# Reshaping a minibinder against a C-type lysozyme inhibitor domain

The starting design is a helical minibinder of 92 residues. Its second and third helices rest against the loops and strands of the target, a C-type lysozyme inhibitor domain-containing protein from Erythrobacteraceae.

Target sequence: MTLIGCSSDPVEDNSTANESSPANEIPKKFHGVFDNSEAGCSFRYSDGRLTIYKDSIVFYESAGDVTGDVVREGDNRIQVSLNMQGEGDTWTDYRSYELSEDGQKLTIKTEDYEFEKIRCP

Starting design: NERERLLQKYREAYEEFQRLEAEIEESGIEVSEEIERLVFRLRVQLNRRIAELAGGGPVNLGQFFESVEQIQRGLKYLRKLIDEAKAAKAAQ

Backbone model:
């Protein structure tokens, strides 16, 4: 009777070279609630509201989990890939998010368009 | 121009919405709370966005592209809910 398995490497693979921060998390400065306007921030049913968490973004009737690494482009700009779901569907999304220096405006860029939102109080 | 193209997208979405509303009425399906909510949401979104685009004041077109994508997903979902309700009715 012979055990079939060779010893496998028991240690977790340390494949990342980045030591500074979690590469797969959205930096805290981006976290929070954003909308198209102050009126949108106050409107319960605003379709322009989004909320950024460390590992996900919640939109109107959809949400996305961060997948892979968050690419940092300087101090105030990131690129994020999202595994999206909502209203009976799934898709992938790739977006750039850039904060103004005071952190109160968020510029969003997709392949097709670019627009701003403001941070909600 | 890009504003006119976007307005055309919204009007086409509104026409599809109207076709789906008519189908709900003609098919005699049970209208669930989910269908009612989605119809209300789509009507509000479409009416508001079309009025804003057609009104001639300044608009942020990127925000309207975001919103039309949300509307298009909602229409696809409404189509799915209608089909499921038709299937449920046919099974009775």
């Amino acid at each position: 009777m012979t055990l079939i398995g060779c010893s496998s490497d028991p240690v977790e693979d340390n494949s990342t070279a980045n030591e500074s921060s979690p590469a797969n998390e959205i930096p805290k400065k981006f976290h929070g609630v954003f909308d198209n306007s102050e009126a949108g921030c106050s409107f319960r049913y605003s379709d322009g509201r989004l909320t950024i968490y460390k590992d996900s973004i919640v939109f109107y009737e959809s949400a996305g989990d961060v997948t892979g690494d968050v690419v940092r482009e300087g101090d105030n700009r990131i690129q994020v890939s999202l595994n999206m779901q909502g209203e009976g569907d799934t898709w992938t999304d790739y977006r750039s998010y850039e904060l103004s220096e005071d952190g109160q405006k968020l510029t969003i860029k997709t392949e097709d368009y670019e627009f701003e939102k403001i941070r909600c109080p | 121009n890009e504003r006119e193209r976007l307005l055309q997208k919204y009007r086409e979405a509104y026409e599809e919405f109207q076709r789906l509303e008519a189908e709900i009425e003609e098919s005699g399906i049970e209208v669930s709370e989910e269908i009612e909510r989605l119809v209300f949401r789509l009507r509000v979104q479409l009416n508001r966005r079309i009025a804003e685009l057609a009104g001639g004041g300044p608009v942020n077109l990127g925000q309207f592209f975001e919103s039309v994508e949300q509307i298009q997903r909602g229409l696809k979902y409404l189509r799915k809910l209608i089909d499921e309700a038709k299937a449920a009715k046919a099974a009775q």

On helix 2, the binder's R41 pairs with target E87, while its Q45, R48 and R49 gather around target D47. Helix 3 runs from target F115 and Y113, past D47 and Y60, to W91 and the E87–D89 stretch.

The structures and binding outcomes here are all computed predictions, with no measured affinities behind them. Each step makes two substitutions in the working design, the best binder so far, so neither can take sole credit or blame. Target residues are always marked as such; all others are the binder's.

## Step 1: R37E and F65H

Problem: What happens when R37E reverses a charge on helix 2 and F65H puts a more polar ring on helix 3?

Solution: Predicted affinity rises, and this becomes the working design. H65 lies against target Y113 just as F65 did, and position 37 has no lasting target contact in either form. The contacts do not explain the gain.

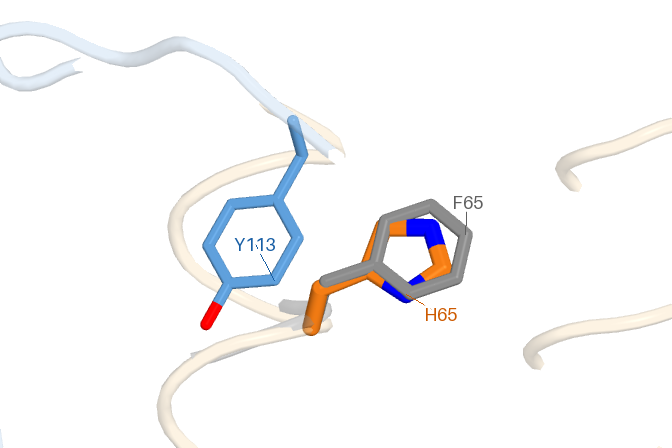
F65H beside target Y113, with the old side chain gray, the new one orange and target residues blue. Here and below, any dashes link polar atoms that lie close in one sampled model; the text counts only contacts that most of the models share.

## Step 2: G62E and Y77R

Problem: How does helix 3 respond to two new charges, from G62E and Y77R?

Solution: Predicted affinity falls sharply, and the pair is dropped. G62 grazed target Y113, E114 and F115, while Y77 rested on target E87 and G88. The variant cannot be placed reliably, so we can only suspect crowding at 62 or a missed ring at 77.

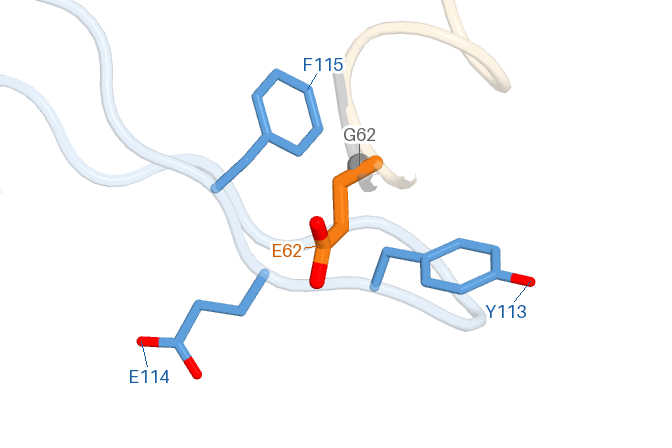
G62E with target Y113, E114 and F115.

## Step 3: L38Y and S67Q

Problem: What do the larger polar side chains of L38Y and S67Q bring?

Solution: The variant scores below the working design and is set aside. Y38 hydrogen-bonds to target E87, which leucine only brushed, and Q67 bonds to the backbone of target D47, the residue S67 already engaged. However, R41 and G74 lose their bonds to target E87, and Q70 loses its bond to target D47. The newcomers may simply displace existing partners.

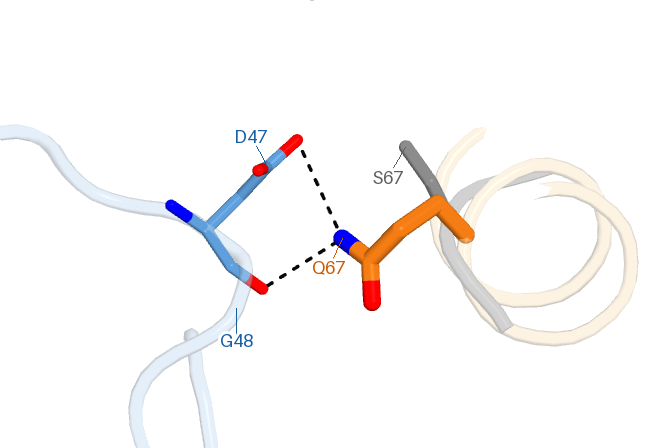
S67Q with target D47 and G48.

## Step 4: R49Y and K76E

Problem: What follows when R49Y makes one basic residue aromatic and K76E makes another acidic?

Solution: Predicted affinity is far lower, so the working design stands. R49 formed a salt bridge with target D47, and K76 with target D89. No dependable pose emerges, but neither replacement can form those bridges, and glutamate would plausibly repel the aspartate.

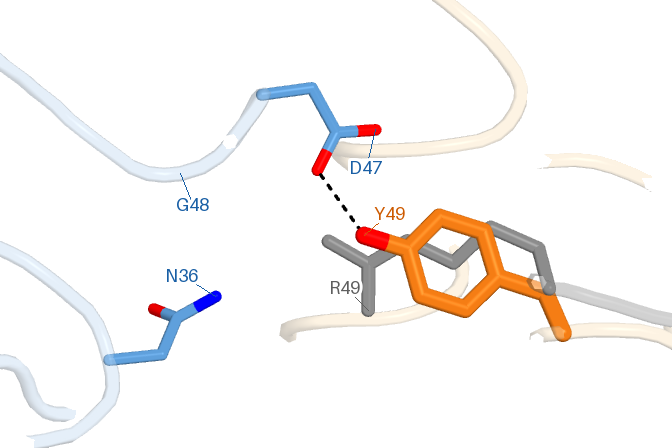
R49Y with target N36, D47 and G48.

## Step 5: N60D and R73K

Problem: How do two modest substitutions fare, N60D in a loop and R73K on helix 3?

Solution: They score far below the working design and are discarded. D60 meets target F115 and bonds to the backbone of target E116, both of which N60 only skimmed. K73 keeps arginine's contact with target W91 and adds a salt bridge to target D89. Elsewhere, R41 leaves target E61, E69 lifts off target Y113, and Q70 loses its bond to target D47, which may outweigh the local gains.

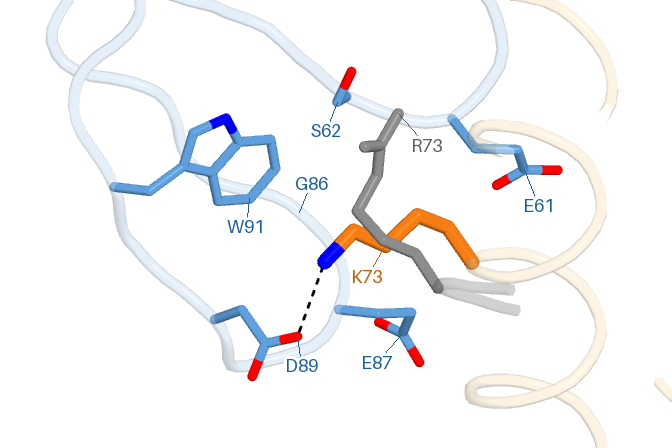
R73K with target E87, D89 and W91.

## Step 6: S67R and R73N

Problem: What if helix 3 gains an arginine through S67R and loses one through R73N?

Solution: Predicted affinity falls steeply, and neither is kept. R67 turns serine's hydrogen bond with target D47 into a salt bridge, and N73 still touches target W91, while Q63 slips off target F115. The contacts explain little of so large a loss.

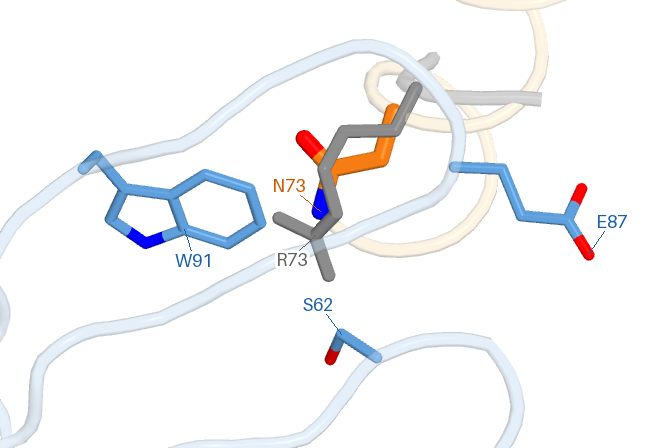
R73N with target S62, E87 and W91.

## Step 7: Q70E and K80R

Problem: What is the effect of Q70E in the middle of helix 3, with K80R farther along?

Solution: Predicted affinity is much lower, and the working design is unchanged. E70 stays against target Y60 but trades glutamine's bond to the target D47 backbone for bonds to target E61 and S62. Glutamate cannot donate a hydrogen bond as glutamine does, which may drive the shift. R80, whose predecessor just reached target G88, pairs with target E87, but R41 loses that partner and Q45 releases target D47.

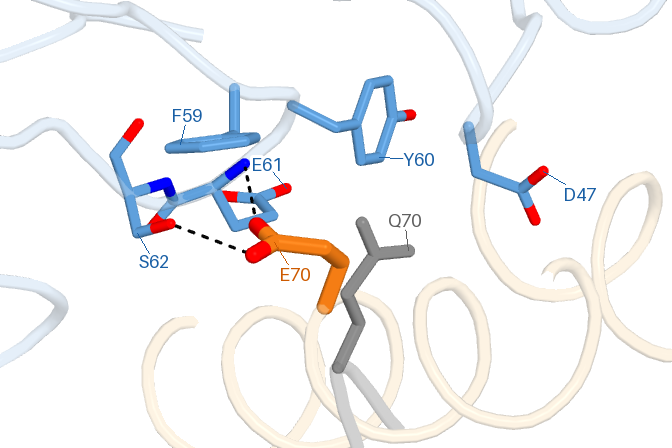
Q70E with target D47, Y60, E61 and S62.

## Step 8: H65P and S67A

Problem: How does helix 3 take a proline from H65P and an alanine from S67A?

Solution: The variant scores well below the working design and goes no further. P65 still meets target Y113, but A67 lacks the hydroxyl that bonded to target D47. Q63 also loses target F115 and E116, perhaps because proline disturbs the nearby backbone.

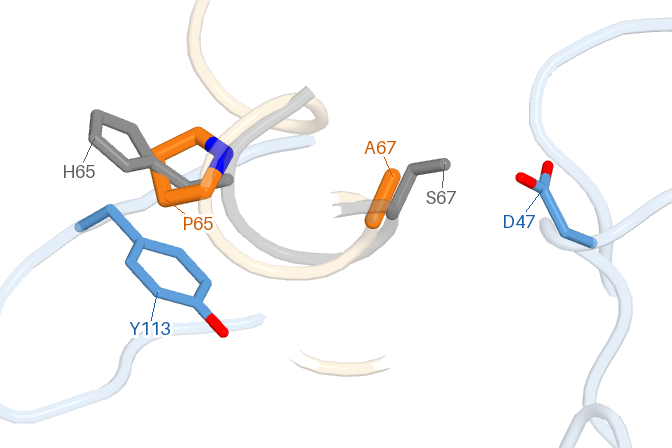
H65P and S67A with target D47 and Y113.

## Step 9: R73Y and G74L

Problem: What happens when R73Y and G74L set a ring and a branched side chain next to each other?

Solution: Predicted affinity falls a long way, and the pair is rejected. R73 lay on target W91, and the backbone of G74 bonded to target E87. The new pose is too uncertain to read, though leucine may obstruct the close approach that glycine allows.

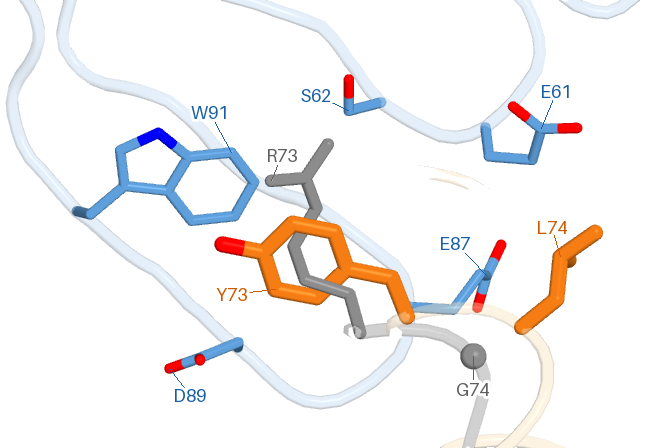
R73Y and G74L with target E87, D89 and W91.

## Step 10: R49M and Q63E

Problem: Where does a more negative binder stand, made by R49M and Q63E?

Solution: It scores far below the working design, which we keep. M49 loses arginine's salt bridge to target D47 and finds no stable replacement. E63 retains target N36 but gives up glutamine's contacts with target F115 and E116. S67 and G74 lose their hydrogen bonds too, suggesting a broadly loosened interface.

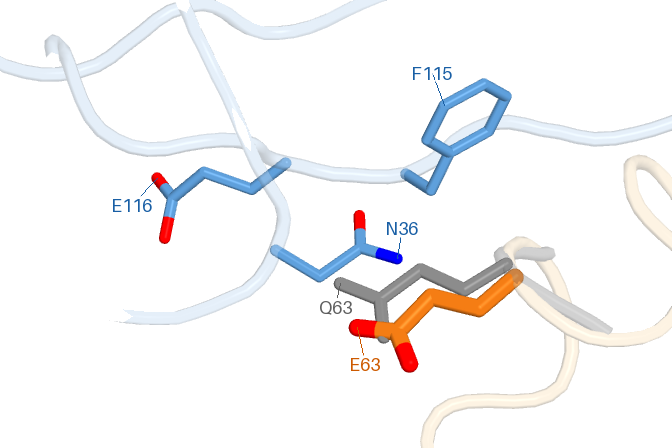
Q63E with target N36, F115 and E116.

## Step 11: R73W and Y77F

Problem: What does a more hydrophobic helix 3, with R73W and Y77F, achieve?

Solution: Predicted affinity is far lower, and both are abandoned. W73 spreads beyond target W91 to target E61, G86 and D89, while F77 keeps target E87 but loses target G88. R41 leaves target E61 and E87. Covering acidic groups with an uncharged ring while breaking a salt bridge is plausibly a poor exchange.

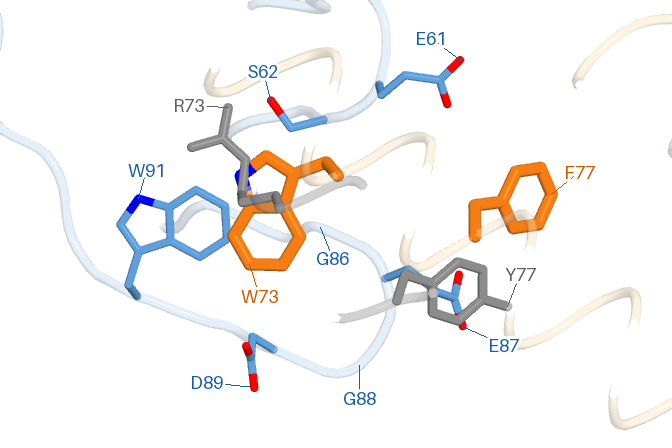
R73W and Y77F with target E61, E87, G88, D89 and W91.

## Step 12: R48Y and R73Y

Problem: Can tyrosine stand in for arginine on both helices, through R48Y and R73Y?

Solution: Predicted affinity falls heavily, so the arginines stay. Position 48 has no persistent contact in the working design or the variant. Y73 adds target E61 and S62 to its contact with target W91, but R41 again loses target E61 and E87, and Q70 shifts off the target D47 backbone. A ring at 73 may unsettle this polar network.

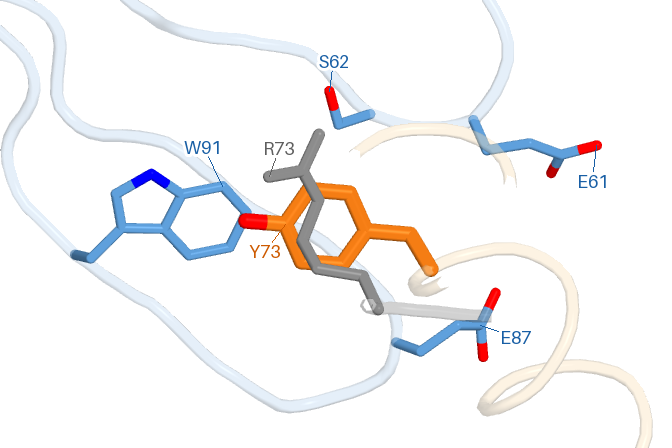
R73Y with target E61, S62, E87 and W91.

## Step 13: Q63E and E69K

Problem: What happens when Q63E is paired with the charge reversal E69K?

Solution: Predicted affinity is higher, and this is the new working design. E63 stays against target N36 and F115, exchanging a hydrogen bond to the target E116 backbone for one to target N36. K69 loses glutamate's bond to target Y113 but still leans on the ring. E66 now bonds to target Y113 in place of K117, and Q70 to target E87 in place of D47, which S67 also releases.

In the starting design E69 sat near the like charge of target D112, so lysine may relieve repulsion. Q63E also featured in step 10, a reminder that a pair's outcome is no verdict on either member.

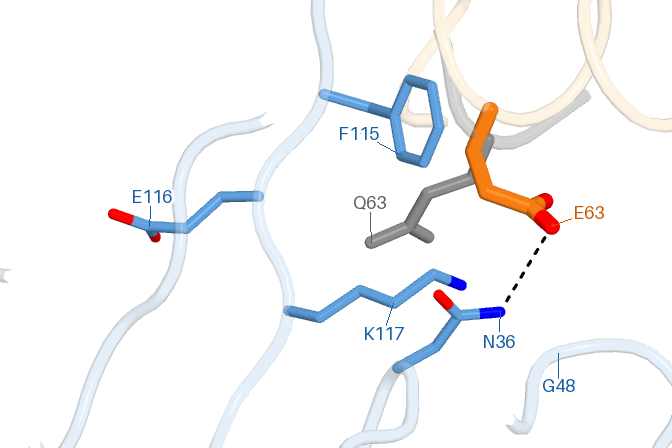
Q63E with target N36, F115, E116 and K117.

## Step 14: Q45L and S67H

Problem: How does target D47 receive two altered neighbors, Q45L and S67H?

Solution: The variant scores far below the working design and is not retained. L45 touches target D47 and Y60 but cannot make glutamine's hydrogen bond to the aspartate. H67 supplies one where serine had only slight contact, yet K69 loses target Y113 and Q70 loses target E87. Leucine beside a carboxylate, or extra bulk at 67, could be responsible.

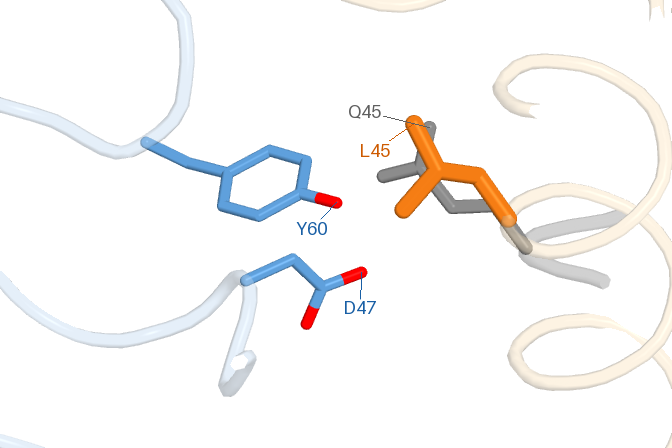
Q45L with target D47 and Y60.

## Step 15: N60D and Q72P

Problem: What comes of combining N60D with Q72P, a proline inside helix 3?

Solution: Predicted affinity rises, and both enter the working design. D60 keeps asparagine's contact with target F115 and adds a bond to the target E116 backbone. Position 72 makes no regular contact before or after. On helix 2, F40 gains target Y45, V44 gains target F43, and the R41 backbone bonds to target Y60, although E66 loses target R95 and both E66 and K69 loosen from target Y113.

Proline may reseat the helices, but D60 made the same bond in step 5, so that bond alone guarantees nothing.

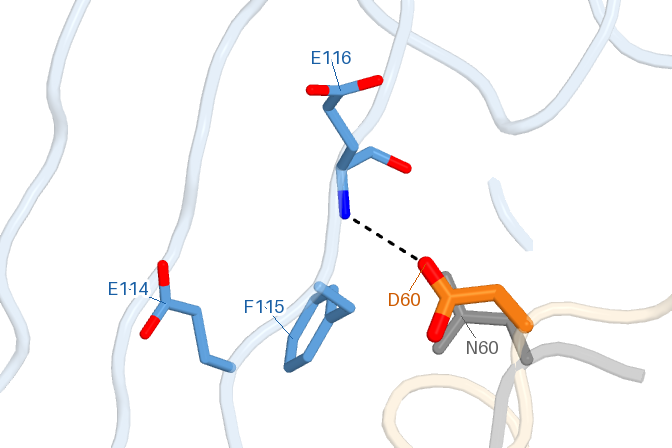
N60D with target E114, F115 and E116.

## Step 16: F40Y and E63Q

Problem: What if F40Y adds a hydroxyl and E63Q restores the original glutamine?

Solution: Predicted affinity is much lower, so F40 and E63 remain. Either ring at 40 rests on target Y45. Q63 keeps target N36 and F115 but swaps the salt bridge to target K117 for a bond to the target E116 backbone. E66 moves from target T110 to R95 and Y113. The lost bridge may matter in this setting, though the hydroxyl could also cost.

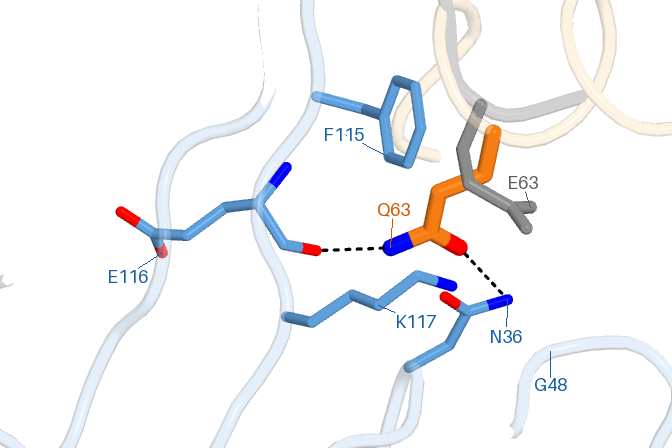
E63Q with target N36, F115, E116 and K117.

## Step 17: E66S and Y77P

Problem: How does helix 3 manage with smaller residues, from E66S and Y77P?

Solution: Predicted affinity falls sharply, and we discard the pair. E66 bonded to target T110 and touched target F115, whereas S66 holds nothing steadily. The binder adopts a different pose, with P77 at target Y45, away from tyrosine's place on target E87 and G88. Both large side chains may help fix the orientation.

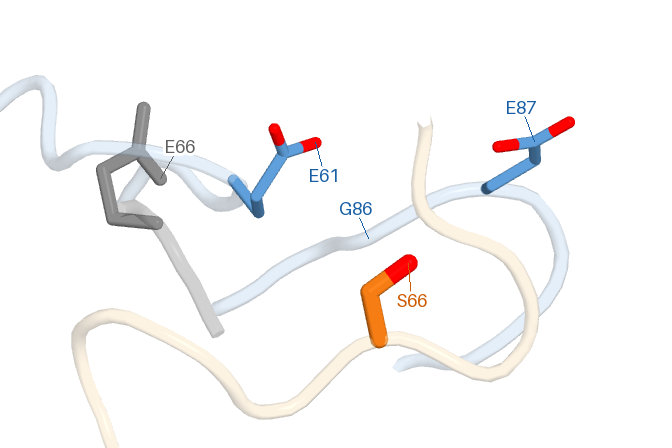
E66S with target E61, G86 and E87, the old binder laid onto the new pose.

## Step 18: R41Q and E66M

Problem: What happens when R41Q and E66M each remove a charge but keep a long side chain?

Solution: The variant scores far below the working design and is left behind. R41 lay along target Y60 and E61, and E66 bonded to target T110. With no trustworthy pose, we can only infer that length may not replace their polar ends.

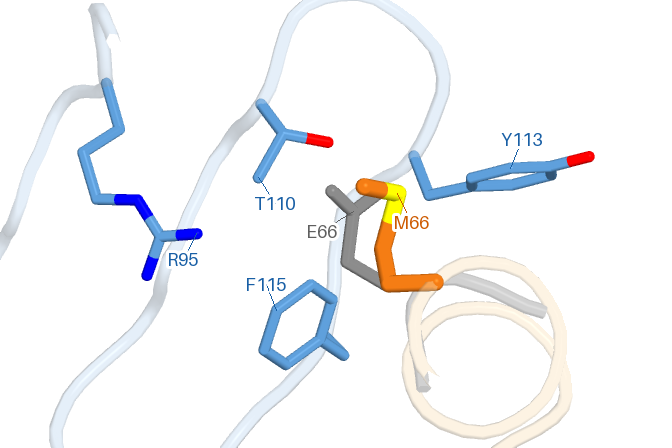
E66M with target R95, T110, Y113 and F115, the variant laid onto the earlier design's pose.

## The final design

The best design overall comes from step 15 and carries R37E, N60D, Q63E, F65H, E69K and Q72P. Its predicted affinity is far higher than the starting design's, and its interface is modelled with confidence.

Final design: NERERLLQKYREAYEEFQRLEAEIEESGIEVSEEIEELVFRLRVQLNRRIAELAGGGPVDLGEFHESVKQIPRGLKYLRKLIDEAKAAKAAQ

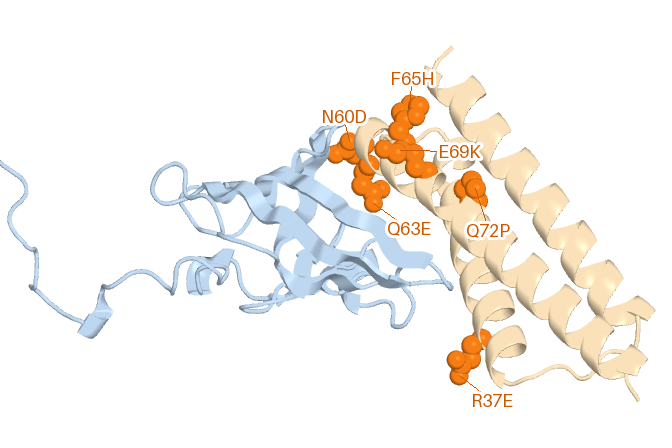
The whole final complex, target pale blue and binder pale orange, with side chains that differ from the start as orange spheres.

## What this target wants

The predictions favor basic and polar side chains facing the target's acidic loops. R49 and Q45 hold target D47, K69 pairs with target D112, and R73 bridges to target D89 while lying on target W91. R41 runs along target Y60 and E61. Around target F115 they favor acidic residues: D60 at the target E116 backbone, E63 at target K117 and N36, and E66 at target T110.

Rings and nonpolar groups complete the modelled fit, with F40 on target Y45, V44 on target F43, H65 on target Y113, and Y77 on target E87 and G88. Glycine at 74 lets the backbone reach target E87.

With the caution that substitutions always came in pairs, the predictions argue against replacing R49, E66, S67, R73 or Y77, enlarging G62 or G74, or making position 70 acidic. Above all, they disfavor new contacts that come at the expense of the network around target D47 and E87.